The target is phospholipase A2 from the bumblebee Bombus pensylvanicus.

Target sequence: IIYPGTLWCGNGNIANGTNELGLWKETDACCRTHDMCPDIIEAHGSKHGLTNPADYTRLNCECDEEFRHCLHNSGDAVSAAFVGRTYFTILGTQCFRLDYPIVKCKVKSTILRECKEYEFDTNAPQKYQWFDVLSY

Starting nanobody, numbered sequentially along the chain: QVQLVESGGGLVQAGGSLRLSCAASGFTSEPNLMAWFRRAPGKEREFVAYISWDGRLTEYTDSVKGRFTISRDHAKNTVSLQMNSLRPEDTAVYYCAKVGLKGRGLVIYWGQGTRVTVSA

Computed backbone of the complex, before any changes:
Amino acid sequence: IIYPGTLWCGNGNIANGTNELGLWKETDACCRTHDMCPDIIEAHGSKHGLTNPADYTRLNCECDEEFRHCLHNSGDAVSAAFVGRTYFTILGTQCFRLDYPIVKCKVKSTILRECKEYEFDTNAPQKYQWFDVLSY
Amino acid sequence: QVQLVESGGGLVQAGGSLRLSCAASGFTSEPNLMAWFRRAPGKEREFVAYISWDGRLTEYTDSVKGRFTISRDHAKNTVSLQMNSLRPEDTAVYYCAKVGLKGRGLVIYWGQGTRVTVSA
């Protein structure tokens, strides 16, 4: 299901008909790029030594962060805010990336409980691990 | 299977009030949200308001801020939209929606809609 006025923001990436793109073009482009993320772990799938316990796909953090920035820079402020707040703030998921091992969460949101800033062990080899997405 | 049923629509004079209700059934995993959208004649559906599953976060489109209030009733498993100070431009079919994550993005389950007509 796609957010009204866009073709790519939702489950599925059907780009049929362009009459819904006019008002929401920039937000839809952000969703299109996000839907084409090349590094994903499907629902209940395993990759990079990680298992995704969710009923939905989780993406490499690069894809989610690019999405977040794309939405913030969108000229379609109303649609971008709805999509961004829904995906990042309200529904909030985890993403994965290769980084130094997490030692602890240094800064945590009191309301949403996502970790805003991590402490890393830069003396250990990097590994894939889960990270909270930042609120929008 | 998620099912959403709206009620409470009708004809009301400008300045009046109306309360829409949405009964949800079926299982959905957390996190999710409930929302109201509307579609005016000849236009696309537009966002009106949402409330998070735990009730802590709400947002409204600018044109309804201060006039509409979204709320939930734990005992009845319902989400409501109290619409005050109604204007003719609020005339639309109002849709309840439940939004969650599936695949790489959002999934939206829609109700059938309830008609609201605001006469001058």
């Amino acid at each position: 299901i796609i957010y009204p006025g866009t073709l790519w923001c939702g489950n599925g990436n059907i780009a049929n008909g362009t009459n819904e793109l006019g008002l929401w073009k920039e937000t839809d482009a952000c969703c299109r790029t996000h839907d084409m993320c090349p590094d994903i772990i499907e629902a209940h799938g395993s990759k990079h030594g990680l298992t995704n316990p969710a009923d939905y796909t989780r993406l490499n953090c690069e894809c989610d962060e690019e999405f977040r920035h794309c939405l913030h820079n969108s000229g379609d402020a109303v649609s971008a805010a709805f999509v961004g707040r829904t995906y990042f703030t309200i529904l909030g998921t985890q993403c994965f990336r290769l980084d130094y091992p997490i030692v602890k969460c240094k800064v945590k949101s009191t309301i949403l409980r996502e970790c805003k800033e991590y402490e890393f062990d830069t003396n250990a080899p990097q590994k894939y691990q889960w990270f909270d997405v930042l609120s929008y | 299977q998620v099912q959403l049923v709206e009620s409470g629509g009708g004809l009301v004079q400008a300045g009046g009030s109306l309360r829409l209700s949405c009964a949800a059934s079926g299982f959905t995993s957390e996190p999710n949200l409930m929302a109201w959208f509307r579609r005016a004649p000849g236009k696309e559906r537009e966002f009106v308001a949402y409330i998070s599953w735990d009730g802590r976060l709400t947002e409204y489109t600018d044109s309804v801020k201060g006039r509409f209030t979204i709320s939930r009733d734990h005992a009845k498993n319902t989400v409501s939209l109290q619409m005050n100070s109604l204007r003719p431009e609020d005339t639309a079919v109002y849709y309840c929606a439940k939004v969650g994550l599936k695949g790489r993005g959002l999934v939206i389950y829609w109700g059938q809609g309830t008609r609201v007509t605001v006469s001058a």

Every structure and outcome here comes from computation, not from measurement.

What happens when the binder takes W53R, R104K and V107A together? In CDR3, R104 hydrogen-bonds to the target's backbone at D35 and C37, and V107 grazes target I1, while W53 in CDR2 has no steady partner. Predicted affinity is about the same, so the starting design stays. K104 keeps the D35 bond and trades C37 for a bond to target H34, which suggests arginine is not essential here.

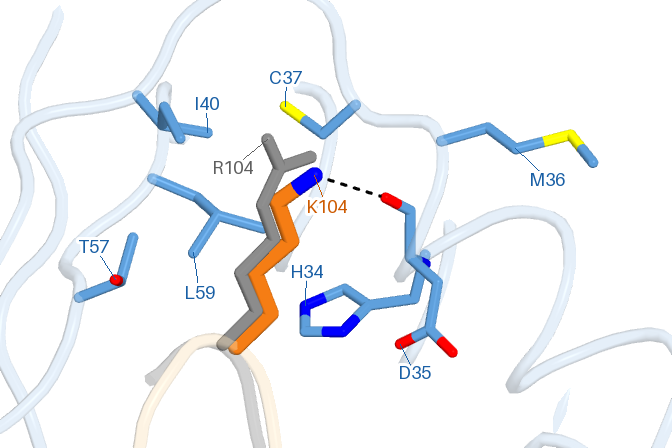
R104K near target H34, D35 and C37, with the old side chain gray, the new one orange and the target blue. Here and below, any dashes link polar atoms that lie close in one sampled model; the text follows the consensus of the predictions, so the two can differ.

What does L106S do on its own? This CDR3 leucine rests against the target's helical T86 and Y87 and shares a backbone hydrogen bond with target N11. The modelled interaction gets far weaker, and the replacement is dropped. No reliable pose emerges, but small, polar serine probably cannot cover the surface that leucine buries.

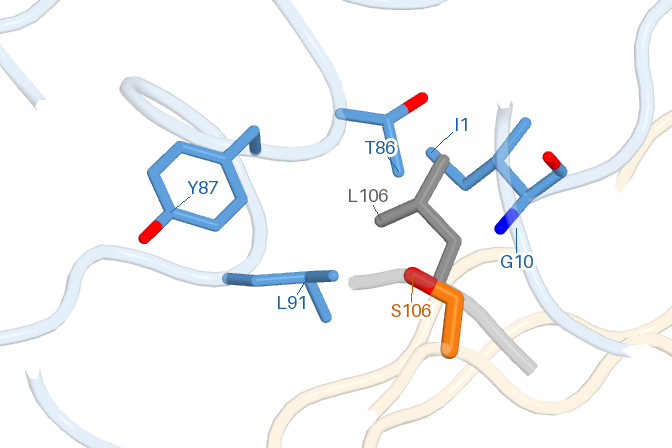
L106S beside target T86, Y87 and L91.

How about L106D, joined by R56V and E59Q in CDR2? Besides the leucine's helix contact, this involves R56, which brushes target I111, and E59, which forms a salt bridge with target R85. Predicted affinity is far lower, and the binder's placement is uncertain. Burying a charge at 106 is a plausible cause, though removing E59's charge may contribute.

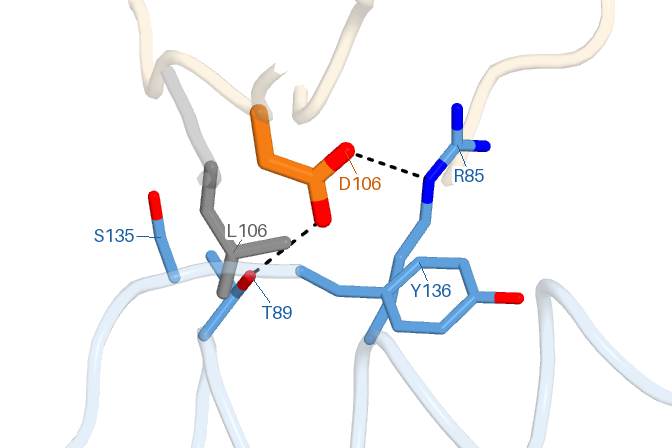
L106D, with the old binder laid onto the new pose, near target R85 and T89.

Does R104S matter, given the arginine's contacts with target D35, C37, I40 and T57? The modelled interaction is essentially unchanged, and the replacement is not kept. In a shifted pose, serine hydrogen-bonds to target D35 and, through its backbone, to H34. A short polar residue appears to be enough.

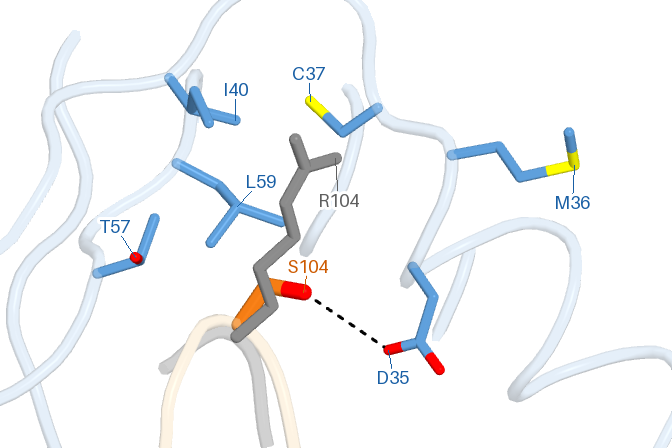
R104S among target D35, I40 and T57.

Where do P31D, E59W and V107N lead? P31 in CDR1 lies against target L91, E59 pairs with target R85, and V107 skims target I1. Predicted affinity holds level, so the starting design remains. D31 and N107 make only glancing contact, while W59 covers target A81, F82 and R85, perhaps making up for the lost salt bridge.

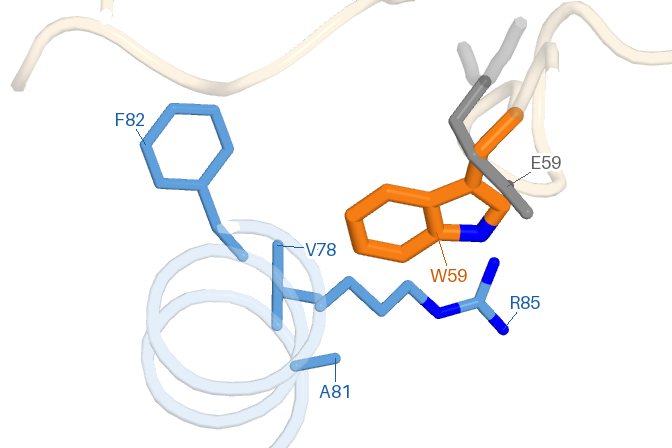
E59W beside target A81, F82 and R85.

What if CDR3 takes L101M, K102L and I108V? L101 nestles against target Y56, Y87 and L91, K102 meets target N11, and I108 meets target I1. The modelled interaction gets weaker. With no dependable pose, the contacts cannot explain the decline or assign it to one replacement.

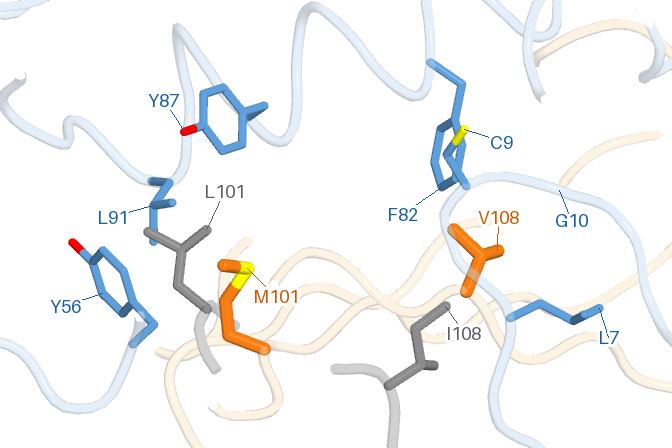
L101M and I108V with target Y56, F82, Y87 and L91.

How do L33S, L106W and Y109E fare? L33 in CDR1 touches target T86 and I90, L106 sits on the same helix, and Y109 in CDR3 grazes target I1. Predicted affinity falls sharply, and no trustworthy pose is found. Shrinking one leucine while enlarging the other may spoil the fit to the helix.

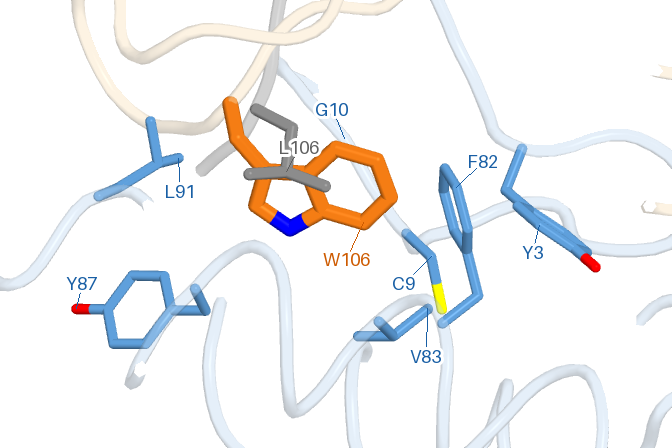
L106W near target F82, V83 and Y87.

What comes of P31K, G55E and I108F? P31 contacts target L91, G55 in CDR2 has no regular partner, and I108 leans on target I1. Predicted affinity is higher, and this becomes the best design so far. F108 spreads across target I1, I2, Y3 and F82, whereas K31 makes only light contact and E55 nothing steady. An aromatic ring joining the target's N-terminus to its helix is the likeliest reason, although the step does not isolate it.

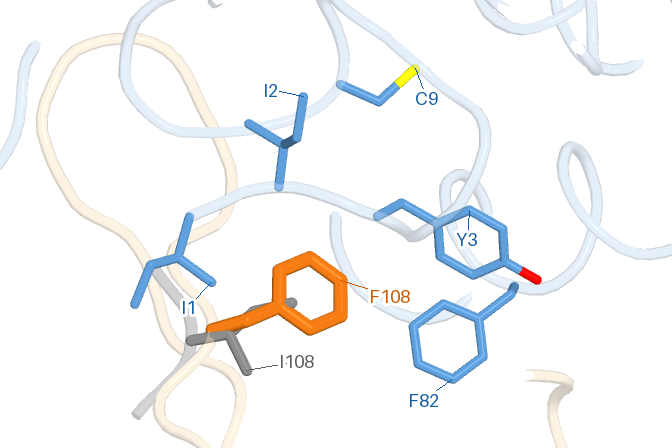
I108F among target I1, I2, Y3 and F82.

On this new background, what do E59Y, V99H and F108L do? E59 pairs with target R85, V99 in CDR3 touches target T86, and F108 covers the N-terminal patch. The modelled interaction is about as strong, and none is kept. The pose shifts: Y59 meets target V78, H99 hydrogen-bonds to target W8, and L108 makes backbone bonds with target G10 and G12. These may offset the ring's lost contacts.

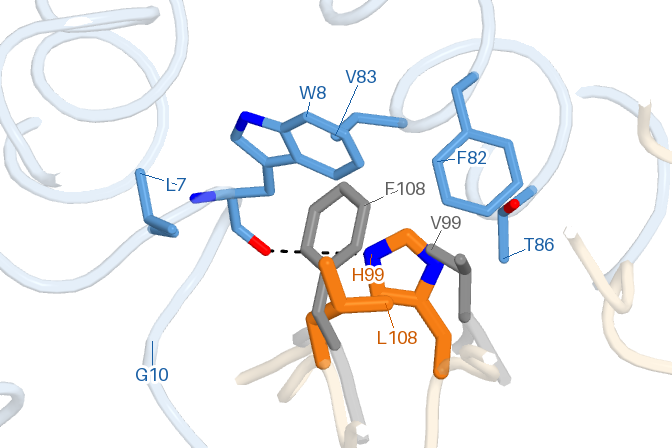
F108L and V99H, with the old binder laid onto the new pose, near target W8, G10 and F82.

Does T58I, at a CDR2 position with no lasting target contact, make a difference? Predicted affinity hardly moves, so threonine stays. Isoleucine finds no partner either, which probably explains the result, though neighboring L57 gains contact with target T89 and I90.

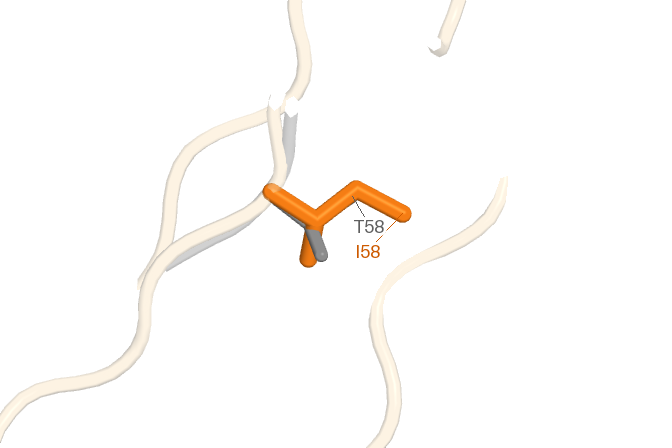
T58I, with no target residue close enough to be drawn.

What about K102F, where the lysine lies against target N11? The modelled interaction is much the same, and lysine is retained. Phenylalanine meets the same asparagine, a polar partner that presumably offers a hydrophobic ring little.

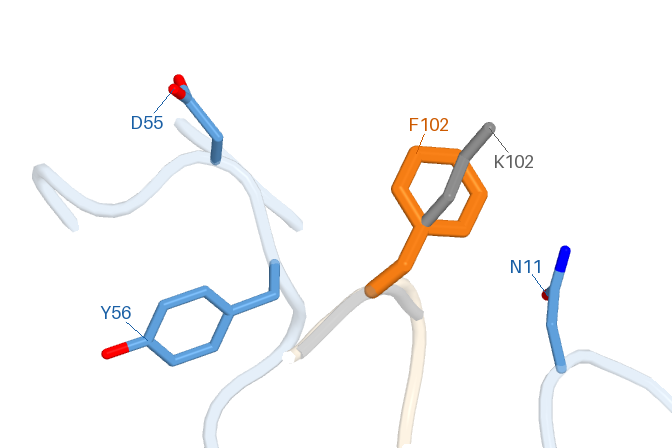
K102F near target N11, D55 and Y56.

How does the binder respond to L33F, G105L and L106Q? L33 touches target F82, T86 and I90, L106 touches target V83, T86 and Y87, and G105 in CDR3 skirts target G10 and Y87. Predicted affinity is far lower, with no convincing pose. Crowding at 33 or 105 and added polarity at 106 are all possible causes.

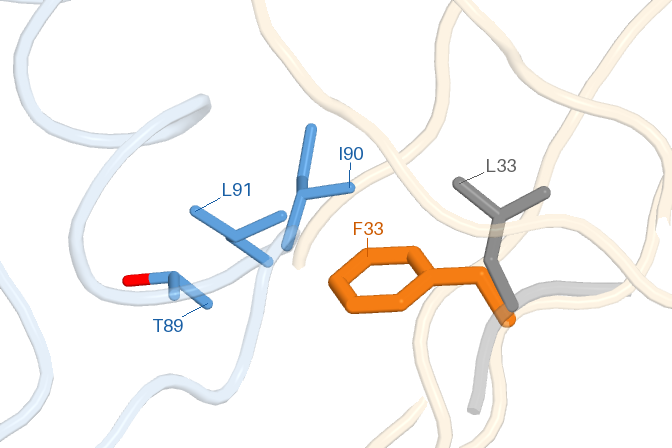
L33F, with the old binder laid onto the new pose, near target T89, I90 and L91.

What follows from S52L, G100Y and K102W? S52 in CDR2 contacts target I90, while in CDR3 G100 brushes target L91 and K102 meets target N11. The modelled interaction gets weaker, so all are discarded. L52 keeps the I90 contact, Y100 still scarcely reaches L91, and W102 turns to target D55. The added bulk may strain the loops, but the contacts give no clear explanation.

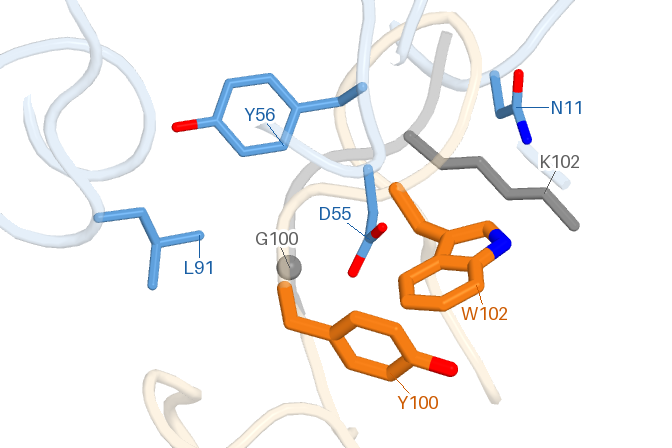
K102W and G100Y with target N11, D55 and L91.

What is the effect of E30M, R104K and L106F? E30 in CDR1 sits near the like-charged target D55, R104 bonds to target D35 and C37, and L106 lies against the helix. Predicted affinity is much lower. M30 has no steady partner and K104 keeps the D35 bond. F106 retains leucine's contacts, but binder Y50 and S52 lose target I90. Since an earlier step tolerated R104K, the larger ring may be unsettling the fit, though it is not tested alone.

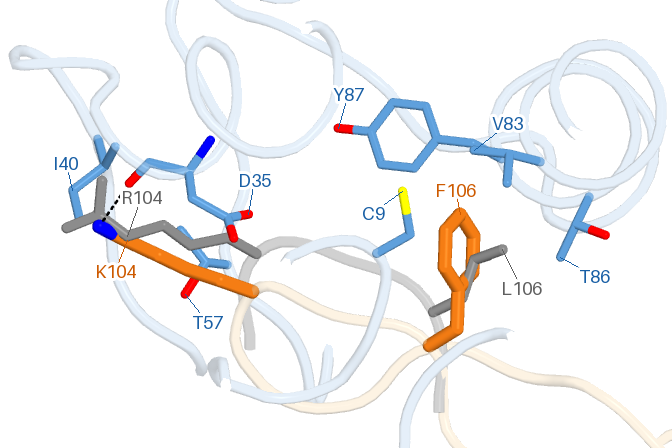
L106F and R104K with target D35, T57, T86 and Y87.

Do N32W, W53I and L101M change things? N32 in CDR1 grazes target I90 and L91, W53 has no firm contact, and L101 meets target Y56, Y87 and L91. The modelled interaction stays level, and the best design so far stands. W32 and I53 remain peripheral, while M101 keeps leucine's partners, suggesting that another flexible hydrophobic residue can serve there.

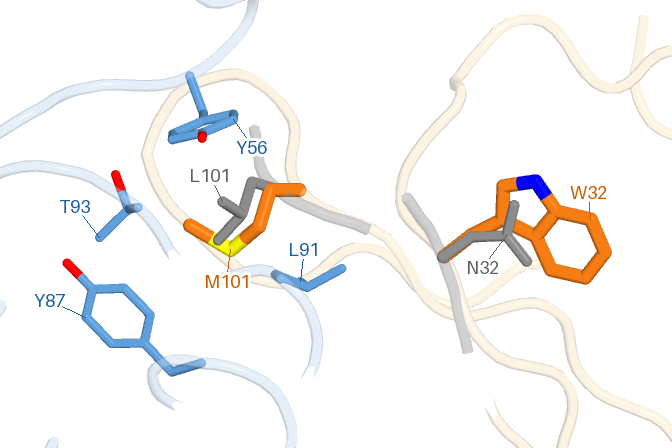
L101M and N32W near target Y56, Y87 and L91.

What if R104S comes with S29D and N32Y in CDR1? S29 has no stable partner, N32 skims target I90 and L91, and R104 reaches target D35, C37, I40 and T57. Predicted affinity rises, and all three are carried forward. D29 makes no steady contact, Y32 only a faint one, and S104 touches T57 while its backbone bonds to target H34. Binder E30 is no longer close to target D55, but that also happens in steps with no gain, so the cause is unclear.

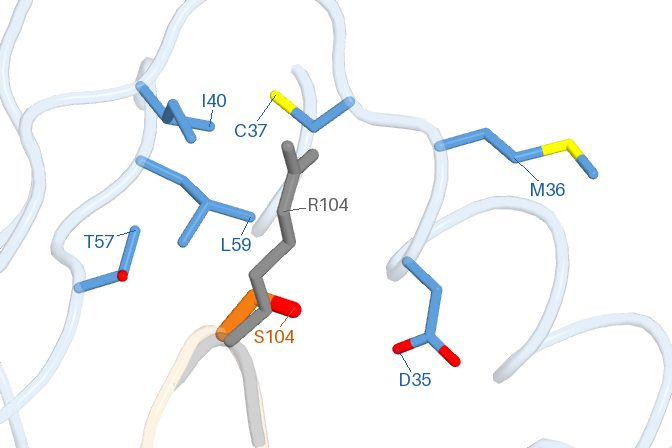
R104S beside target D35, C37 and T57.

How does V107A do alone, now that the valine rests on target N11? The modelled interaction gets slightly stronger, making this the best design so far. Alanine hardly reaches N11, and binder S104 loses its contact with target T57. The contacts do not explain the gain, though a smaller side chain might let CDR3 settle more easily.

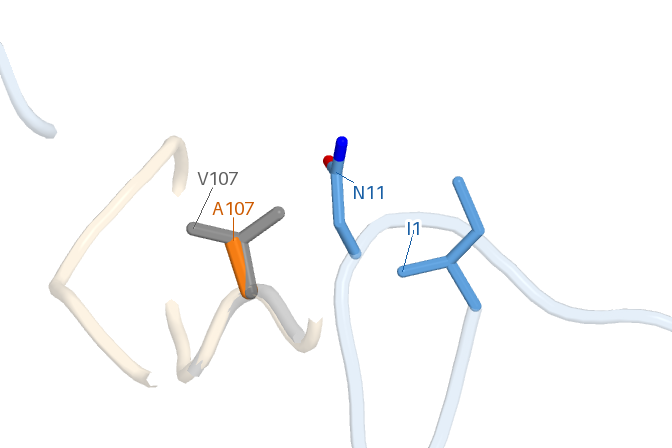
V107A near target I1 and N11.

What do Y50Q, S104W and F108Y bring? Y50 in CDR2 lies against target F82 and I90, S104 bonds to target H34, and F108 covers the N-terminal patch. Predicted affinity is lower, and none is kept. Q50 exchanges its hydrophobic contacts for a hydrogen bond to target R85, W104 meets target N11, I40 and T57, and Y108 keeps phenylalanine's partners. Losing the ring at 50 is one possible cause, as are bulk at 104 and a hydroxyl at 108.

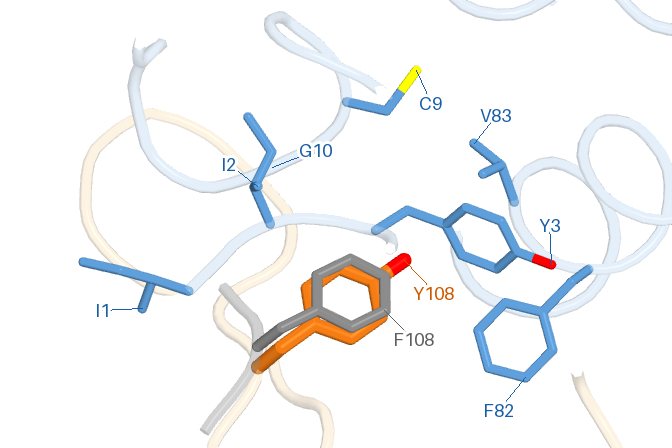
F108Y among target I1, I2, Y3 and F82.

What does L33F do by itself, where leucine touches target T86 and I90? The modelled interaction gets far weaker, so leucine stays. Phenylalanine keeps those partners and adds target F82, but the pose shifts: binder R45 leaves target P4, and L106 loses its backbone bond to target N11. The ring seems to fit only by displacing the rest of the binder.

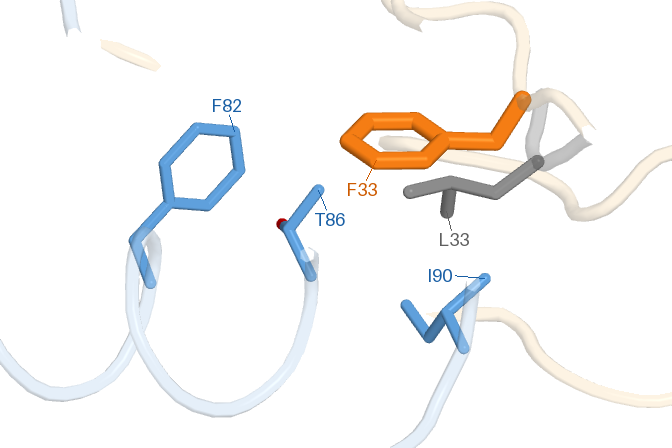
L33F against target F82, T86 and I90.

The best design overall carries S29D, P31K, N32Y, G55E, R104S, V107A and I108F. Its predicted affinity is far higher than the starting design's, and its interface is modelled with moderate confidence.

Final sequence: QVQLVESGGGLVQAGGSLRLSCAASGFTDEKYLMAWFRRAPGKEREFVAYISWDERLTEYTDSVKGRFTISRDHAKNTVSLQMNSLRPEDTAVYYCAKVGLKGSGLAFYWGQGTRVTVSA

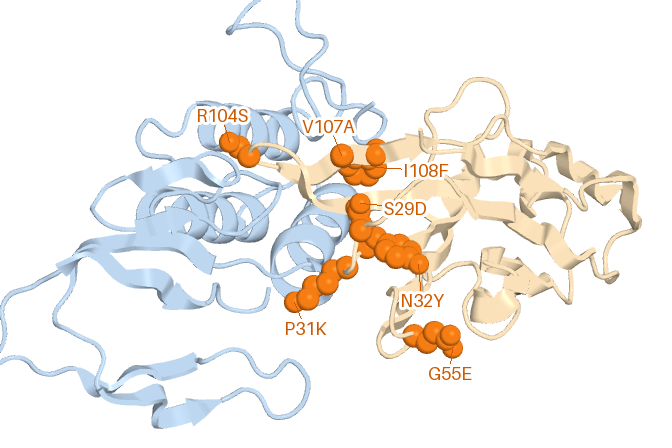
The final complex, with the target pale blue, the binder pale orange and side chains that differ from the start as orange spheres.

The predictions favor a binder that covers the target's helix from F82 to L91 with hydrophobic side chains of the right size. Leucine is preferred at binder positions 33 and 106: L33F and L106S are each very costly alone, and every combination replacing either leucine also fares far worse. Binder L101 covers target Y56, Y87 and L91, where methionine can also fit, and Y50 spans target F82 and I90. At the target's N-terminus, the favored design places phenylalanine at 108, supported by framework F37, R45 and W110, with F47 against target F82.

CDR3 also holds on through its backbone, with G103, S104 and L106 bonding to target T57, H34 and N11 respectively. Small residues suffice at 104 and are slightly favored at 107, while the salt bridge from position 59 appears replaceable. The predictions argue against polar residues or larger rings in place of the leucines at 33 and 106, and against judging a replacement only by its own new contacts, since those can come at the expense of the wider fit.